Mutating a minibinder against uridine kinase

A tryptophan beside a glycine-rich loop is the landmark of this site on uridine kinase, our target. The binder is a 64-residue minibinder. Every structure and binding outcome here is computed by a model, and none is measured.

Target: MLHLDDIASHDRLFDWTQRLLTQVIGPLSRGETAHYTPYDWHARAFGAPRPLPPAPVVVIEGVGAGRRALRPYLARLLWMELPHEESWARGQRRDGAELREFWAGWVAAERAHFTADPSRPHADLLVLQTPEGYEVLPGPARSIGPDHEVTHRDGSSAVW

Starting binder: MSREFALLSQLPESMSDEEAKKAVKEAVREILDVLGEDGDEIEVDVNVFSKGKLKDFSISLKKV

Folding the sequences together gives this model.
């Protein structure tokens, strides 16, 4: 799995697409091991190159994974169906009060990013958190209407 | 908390359906692990089918 927190940086919260394409997606698309330089948020610096071996399926995790520039390379996009305010509140509770100013800057940058380049309308699957666990539903990119089935398979009638 | 997960796949027709299913299941298990889910109670079902020169797939999650 690749975490986009390793690709972003303090100076480039959302201006990292070319780095991801060059260091990760390009090599993986050629069946080669990718070598990317993870960002150390504590040291405020890029670390030593880290390998990501090729695999038949690779997961990219994080805000911006479904951005327009990446969509041509994606087999599936999953969106966590959670209000933005709750997502931000969970992150702020995790990081504590010392990072409050960072989180204000992040919230503004994330809002600007999704305003210009929304991912949710292009999600193939929605992931909902319920008291019983997670539920996977058909995403808005596949929605045709309340009376229609959306399928990813030739001739199959299952809805996901 | 993770907002988005994107899957990159290269599932050639020369790959067996069992290999393709295993690869997709492993990727979904990685996602569930990041979400902190009790994966022991969730069954991941994957169907694989032909879509031109590449295999395509569908994912279903079931409570056990």
């Amino acid at each position: 799995m690749l975490h986009l927190d390793d690709i972003a940086s303090h100076d480039r919260l959302f201006d990292w697409t070319q780095r991801l394409l060059t260091q990760v997606i390009g090599p993986l698309s050629r069946g080669e091991t990718a070598h990317y330089t993870p960002y150390d948020w504590h040291a405020r610096a890029f670390g030593a190159p880290r390998p990501l071996p090729p695999a038949p399926v690779v997961v990219i995790e994080g805000v911006g994974a479904g951005r327009r520039a990446l969509r041509p390379y994606l087999a599936r996009l999953l969106w966590m169906e959670l209000p933005h305010e709750e997502s931000w509140a969970r992150g702020q509770r995790r990081d504590g009060a010392e990072l409050r100013e960072f989180w204000a800057g992040w919230v503004a940058a994330e809002r600007a990013h999704f305003t210009a380049d929304p991912s949710r309308p292009h999600a193939d699957l929605l992931v909902l958190q319920t008291p019983e666990g997670y539920e996977v539903l058909p995403g808005p990119a596949r929605s045709i209407g309340p009376d229609h089935e959306v399928t990813h398979r030739d001739g199959s009638s299952a809805v996901w | 908390m993770s907002r988005e997960f994107a899957l990159l796949s290269q599932l050639p027709e020369s790959m067996s359906d069992e290999e393709a299913k295993k690869a997709v299941k492993e990727a979904v298990r990685e996602i569930l692990d990041v979400l902190g889910e009790d994966g022991d109670e969730i069954e991941v079902d994957v169907n694989v089918f032909s879509k031109g020169k590449l295999k395509d797939f569908s994912i279903s999650l079931k409570k056990v």

The binder's first strand, Glu4 to Leu8, makes backbone hydrogen bonds with two stretches of the target, around Ile60 and Leu78, and sets its Glu4 against that tryptophan, target Trp79. The binder's helix and third strand add further contacts. Each round mutates the best binder so far, called the template.

Round 1. Q: If you try M1S, what would you anticipate for binding? A: A predicted improvement. At the binder's tip, Met1 rests on target Leu82, whereas Ser1 hydrogen-bonds to target Ser87. A small polar residue may suit this loop end better, even though binder Lys63 stops packing against target Glu132. M1S joins the template.

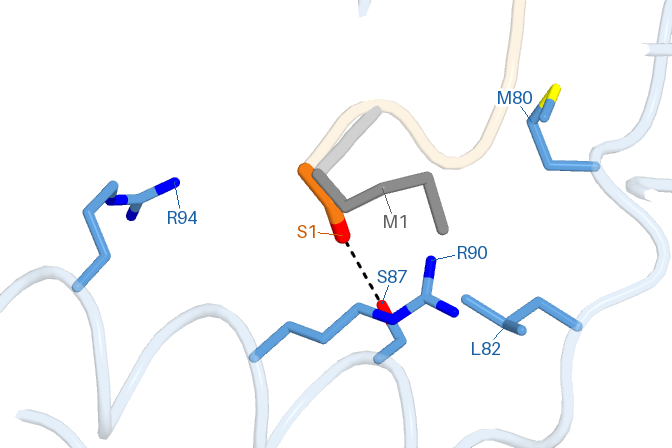
M1S, with the old side chain gray, the new one orange and target residues, including Leu82 and Ser87, blue. The close-ups each come from a single predicted structure, whose polar contacts are dashed; the text counts only contacts that most of the models share.

Round 2. Q: How should the E4N, L11F, N47D variant rank against the template? A: Below it in predicted binding. Binder Glu4 hydrogen-bonds to target Ser119 and the backbone of Gly64, Ala65 and Gly66. Asn4 loses those bonds and its contact with target Phe114. In the binder's following loop, Phe11 adds target Val57, while second-strand position 47 stays off the interface. Position 4 is the likeliest cause, though it is not isolated.

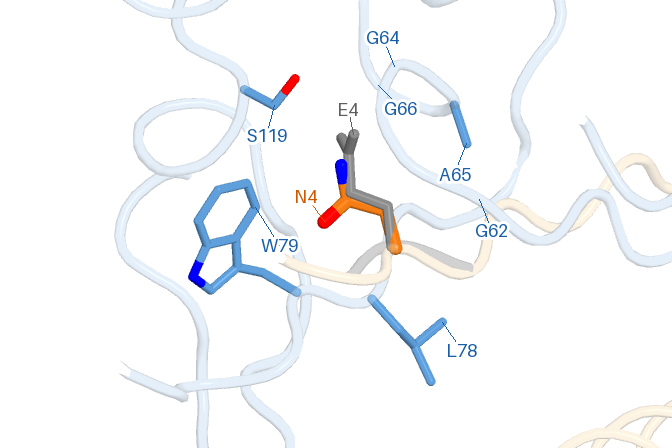
E4N beside target Gly64, Ala65, Gly66, Trp79 and Ser119.

Round 3. Q: Does the Q10R, L11I, E37I variant bind less or more avidly than the template? A: More avidly, the model predicts. All three sit in binder loops. Arg10 keeps glutamine's bonds to target Ser29 and Pro56 and adds contact with Gly31. Ile11 reaches target Val57 as well as Pro56, and Ile37 puts a nonpolar side chain against target Tyr134. Broader packing may outweigh the hydrogen bonds lost by binder Arg3, but no single mutation can take the credit. All three are carried forward.

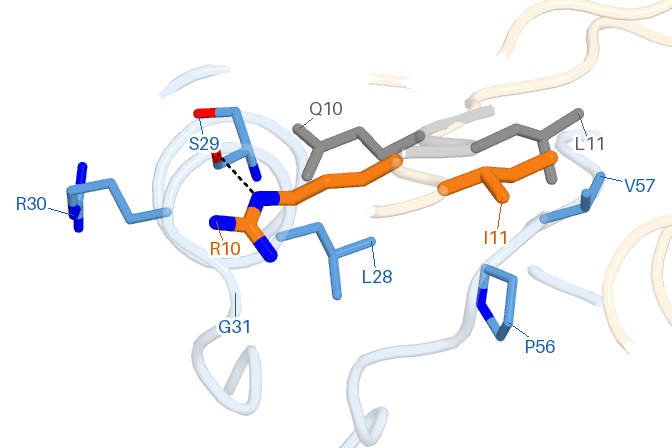
Q10R and L11I with target Ser29, Gly31, Pro56 and Val57.

Round 4. Q: Is E4K affinity-enhancing, affinity-reducing or neutral? A: Affinity-reducing, by prediction. Binder Lys4 keeps the backbone bond to target Gly62 and still touches Trp79, but loses Phe114 and the bonds to Gly64, Gly66 and Ser119. Glycine-rich loops often cradle anions with their backbone NH groups, so a positive charge is probably a poor match.

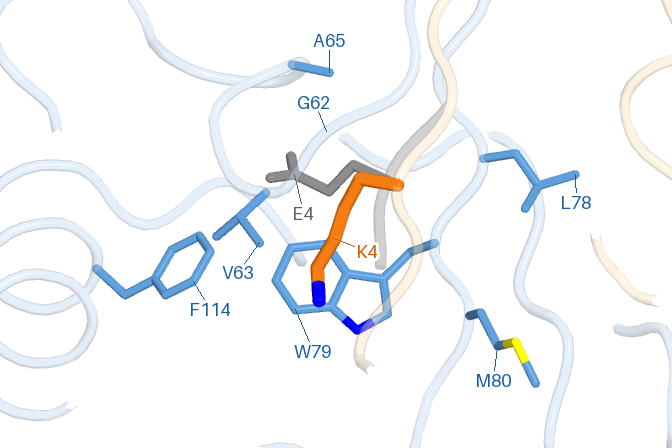
E4K near target Gly62, Val63, Trp79 and Phe114.

Round 5. Q: What would you anticipate from E4D, E30F and L61N together? A: A decline in predicted binding. Binder Asp4 preserves glutamate's hydrogen bonds, and Phe30 on the helix settles against target Met1. On the third strand, Leu61 lies against target Leu125 and Trp160 and pairs with the backbone of Ala158. Asn61 trades these for target Val136, and binder Ile59 loses its backbone bond to target Trp160. That disruption is a plausible cause, though the mutations are not separated.

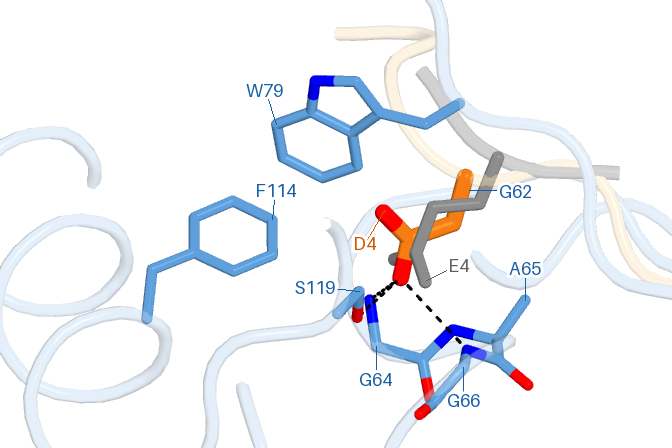
E4D among target Gly64, Ala65, Gly66, Trp79 and Ser119.

Round 6. Q: Where should L7M rank against the template? A: Level with it in modelled binding. Binder Met7 keeps the first strand's backbone bonds to target Ala75 and Arg76 and exchanges contact with Val59 for Trp160. One hydrophobic side chain seems to stand in for another. The template keeps Leu7.

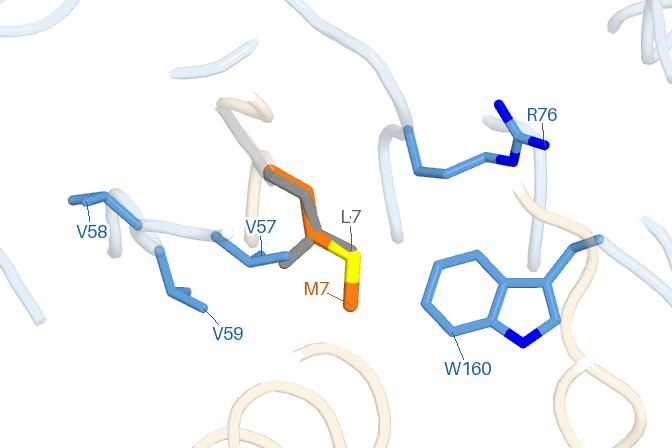
L7M with target Val57, Val59, Arg76 and Trp160.

Round 7. Q: Would the E4I, L8A, K63I variant bind less or more avidly? A: Less avidly, as computed. Binder Ile4 still touches target Trp79 and Phe114 but cannot form side-chain hydrogen bonds. Ala8 loses leucine's packing against target Ile60, Tyr73 and Leu74, and third-strand Ile63 leaves target Tyr134 for Glu135 and Val136. The vacated hydrophobic patch may matter, but any of the three could contribute.

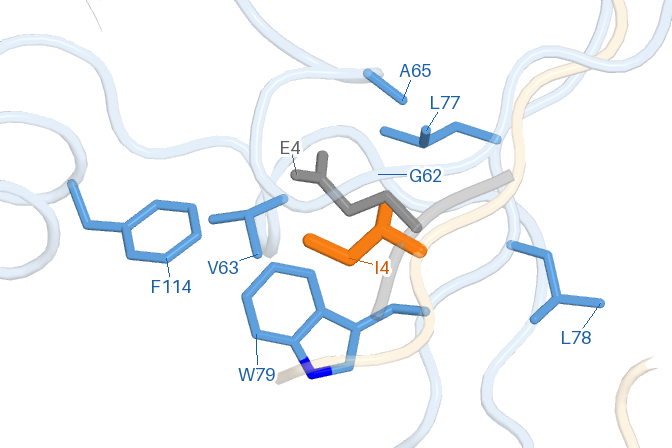
E4I beside target Val63, Trp79 and Phe114.

Round 8. Q: How would you classify the effect of R10Y on affinity? A: Neutral, in the prediction. Binder Tyr10 gives up the hydrogen bond to target Ser29 and the contact with Gly31, gains Leu28 and keeps the backbone bond to Pro56. Gains and losses appear to cancel, and Arg10 stays.

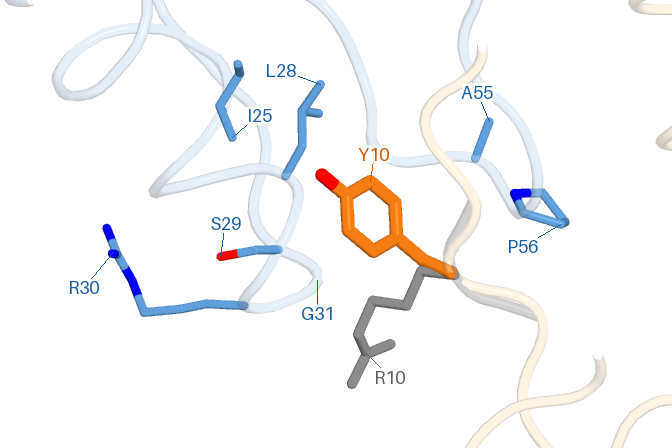
R10Y near target Leu28, Ser29, Gly31 and Pro56.

Round 9. Q: If you try A6G, L7R and I11R, what do you expect? A: A large decline in predicted binding. In the template, Ala6 touches target Ala65 and Leu74, Leu7 lies against target Val57, Val59 and Arg76, and Ile11 covers target Pro56 and Val57. The model cannot place the variant reliably, so its contacts are unknown. Glycine may loosen the strand while the arginines bring charge onto a mostly nonpolar surface.

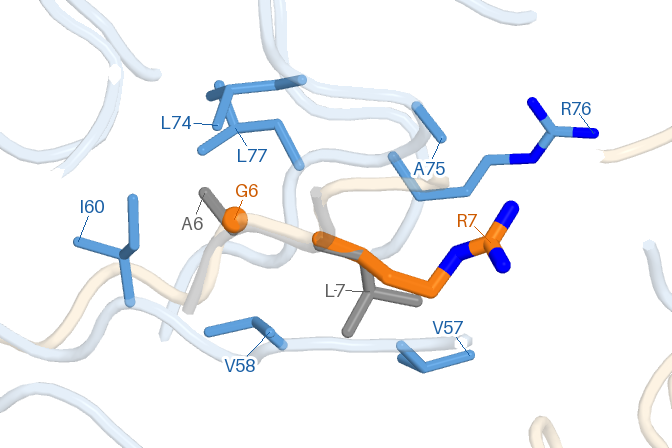
L7R and A6G with target Val57, Ile60, Leu74 and Arg76.

Round 10. Q: How does I11A rank against the template? A: Below it in computed binding. Binder Ala11 only grazes target Pro56 and no longer reaches Val57. Because the mutation comes alone, it suggests that nonpolar bulk at this loop position is useful.

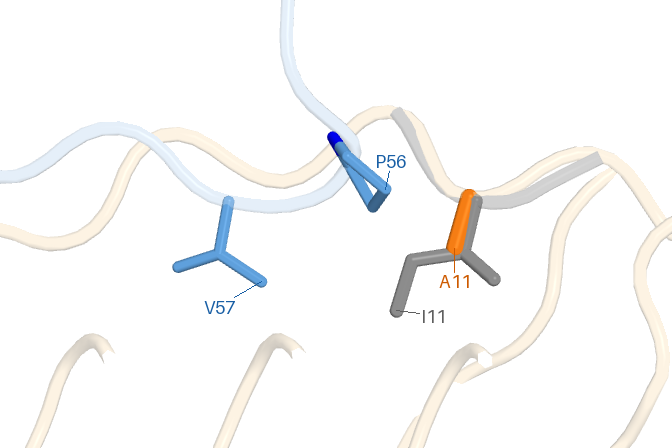
I11A beside target Pro56 and Val57.

Round 11. Q: Do V24M, V34F and L61W make binding less or more avid? A: Far less avid, the model predicts. On the binder's helix, Met24 meets target Val57 more fully, and Phe34 adds target His3 and Glu61. Binder Trp61 keeps target Leu125 and gains Leu78 and Val136, but loses Trp160 and the backbone bond to Ala158. The added bulk may distort the fit, although the contacts alone do not explain so large a drop.

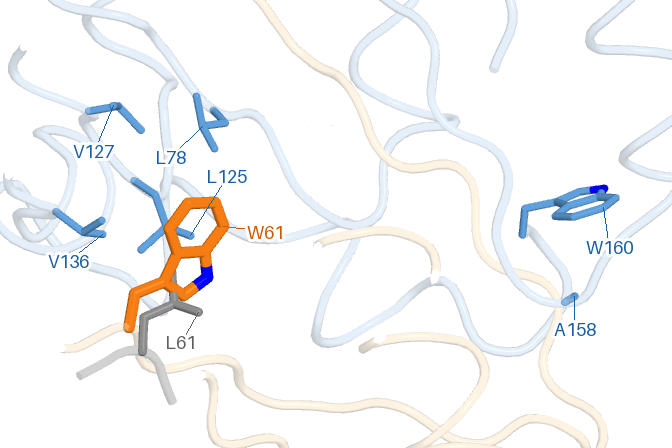
L61W among target Leu78, Leu125, Val136, Ala158 and Trp160.

Round 12. Q: Is the E4I, L8E, K63W variant affinity-enhancing, affinity-reducing or neutral? A: Strongly affinity-reducing, by prediction. No trustworthy arrangement of the complex emerges. The binder gives up Glu4's hydrogen-bonding group, replaces Lys63 beside target Tyr134, and puts a carboxylate where Leu8 meets target Ile60, Tyr73 and Leu74. Burying that charge is probably costly, though its effect is not isolated.

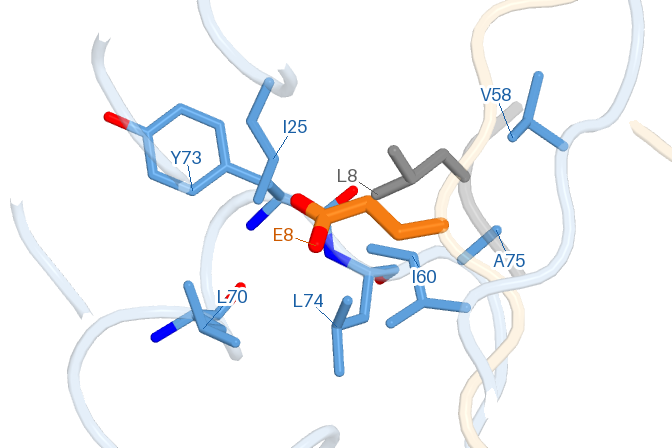
L8E, laid onto the earlier design's pose, with target Ile60, Tyr73 and Leu74.

Round 13. Q: What would you anticipate from E4L? A: Essentially no change in predicted binding. Binder Leu4 loses the hydrogen bonds to target Gly64, Gly66 and Ser119, yet keeps Val63, Trp79 and Phe114 and adds Ala65 and Leu77. Binder Arg3 also gains a bond to target His84. Well-fitted nonpolar packing can apparently replace glutamate's polar network. The template retains Glu4.

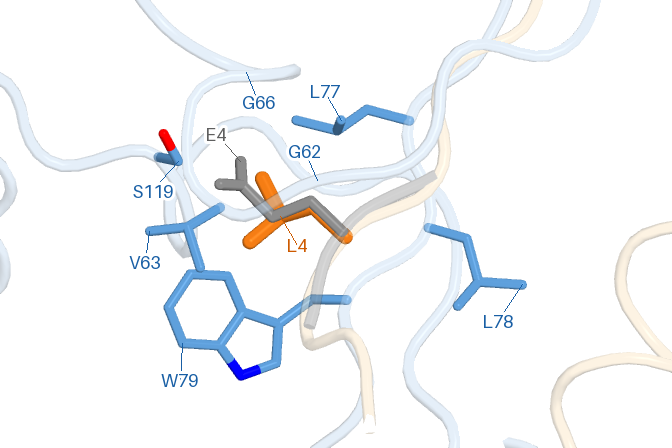
E4L with target Val63, Leu77, Trp79 and Ser119.

Round 14. Q: Where does the E4Q, F5Y, L8N variant rank? A: Below the template in modelled binding. Binder Gln4 keeps only target Gly62 and Trp79, and Tyr5 loses target Val59. Asn8 bonds to the backbone of target Tyr73 but gives up leucine's hydrophobic contacts. Backbone pairing survives at all three positions, which points to side-chain losses as the likely cause.

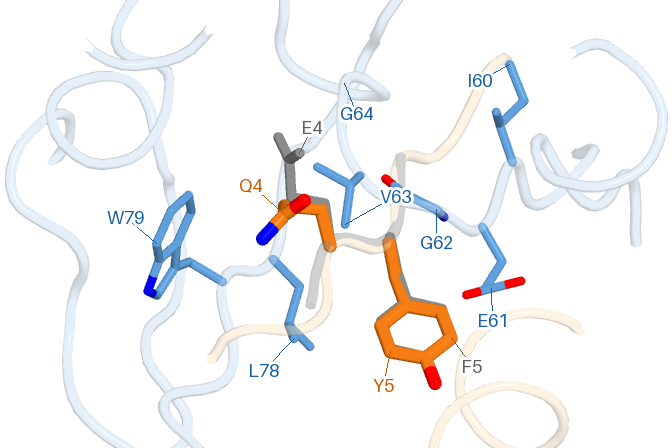
E4Q and F5Y beside target Glu61, Gly62, Leu78 and Trp79.

Round 15. Q: Does the I31Y variant bind less or more avidly than the template? A: Far less avidly, as computed. On the binder's helix, Ile31 sits against target Val59, whereas Tyr31 meets target Leu78 and Val127. Binder Ile59 and Leu61 both stop packing against target Trp160, and the backbone bond to target Ala158 goes. The larger, more polar ring seems to unsettle the third strand's contacts.

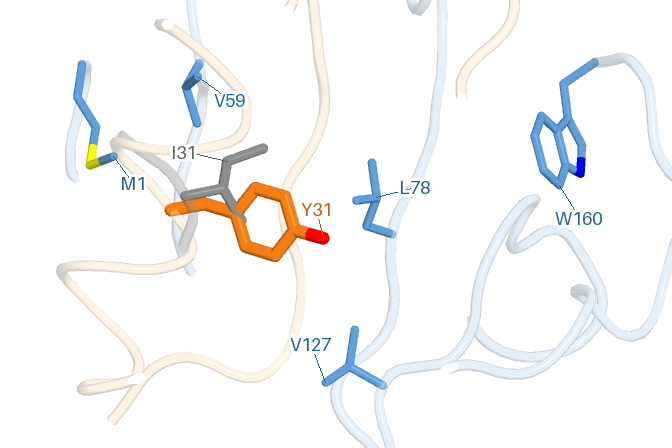
I31Y among target Val59, Leu78, Val127 and Trp160.

Round 16. Q: How would you classify R3I, I37Y and D56M together? A: Affinity-reducing, in the prediction. In the binder's loops, Ile3 keeps the backbone bond to target Met80 and adds Leu82, while Tyr37 stays on target Tyr134. Third-strand Met56 loses aspartate's salt bridge to target Arg76, and binder Leu7 stops packing against target Val59 and Arg76. The missing charge pair is a reasonable suspect, but it is not tested alone.

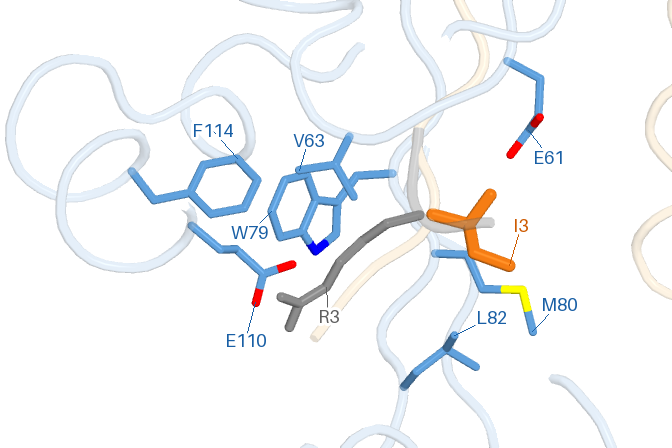
R3I near target Trp79, Met80 and Leu82.

The best design is the template from round 3, which carries M1S, Q10R, L11I and E37I. It is predicted to bind far better than the start, with a confidently modelled interface.

Final binder: SSREFALLSRIPESMSDEEAKKAVKEAVREILDVLGIDGDEIEVDVNVFSKGKLKDFSISLKKV

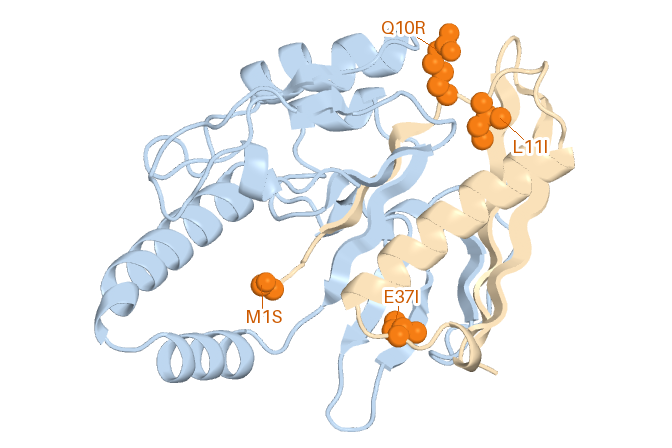
The whole final complex, with the target pale blue, the binder pale orange and side chains that differ from the start as orange spheres.

So what does this target want? The predictions favor a binder strand at positions 4 to 8 that pairs with the target's backbone and fills the spaces alongside. Position 4 does best with glutamate, which bonds to the glycine-rich loop, or leucine, which packs nearby. Binder Phe5, Ala6, Leu7 and Leu8 supply nonpolar contacts, and methionine also serves at 7.

Around that strand, the favored binder has serine at 1, arginine or tyrosine at 10, and isoleucine at 11 and 31. Less certainly, since they change only in combinations, it has Ile37 on target Tyr134, Asp56 opposite target Arg76, and Leu61 against target Leu125 and Trp160.

The predictions argue most directly against lysine at binder position 4, alanine at 11 and tyrosine at 31. The combined mutations also caution against charge at 7, 8 or 11, a small or polar residue at 8, and extra bulk where the helix and third strand meet the target.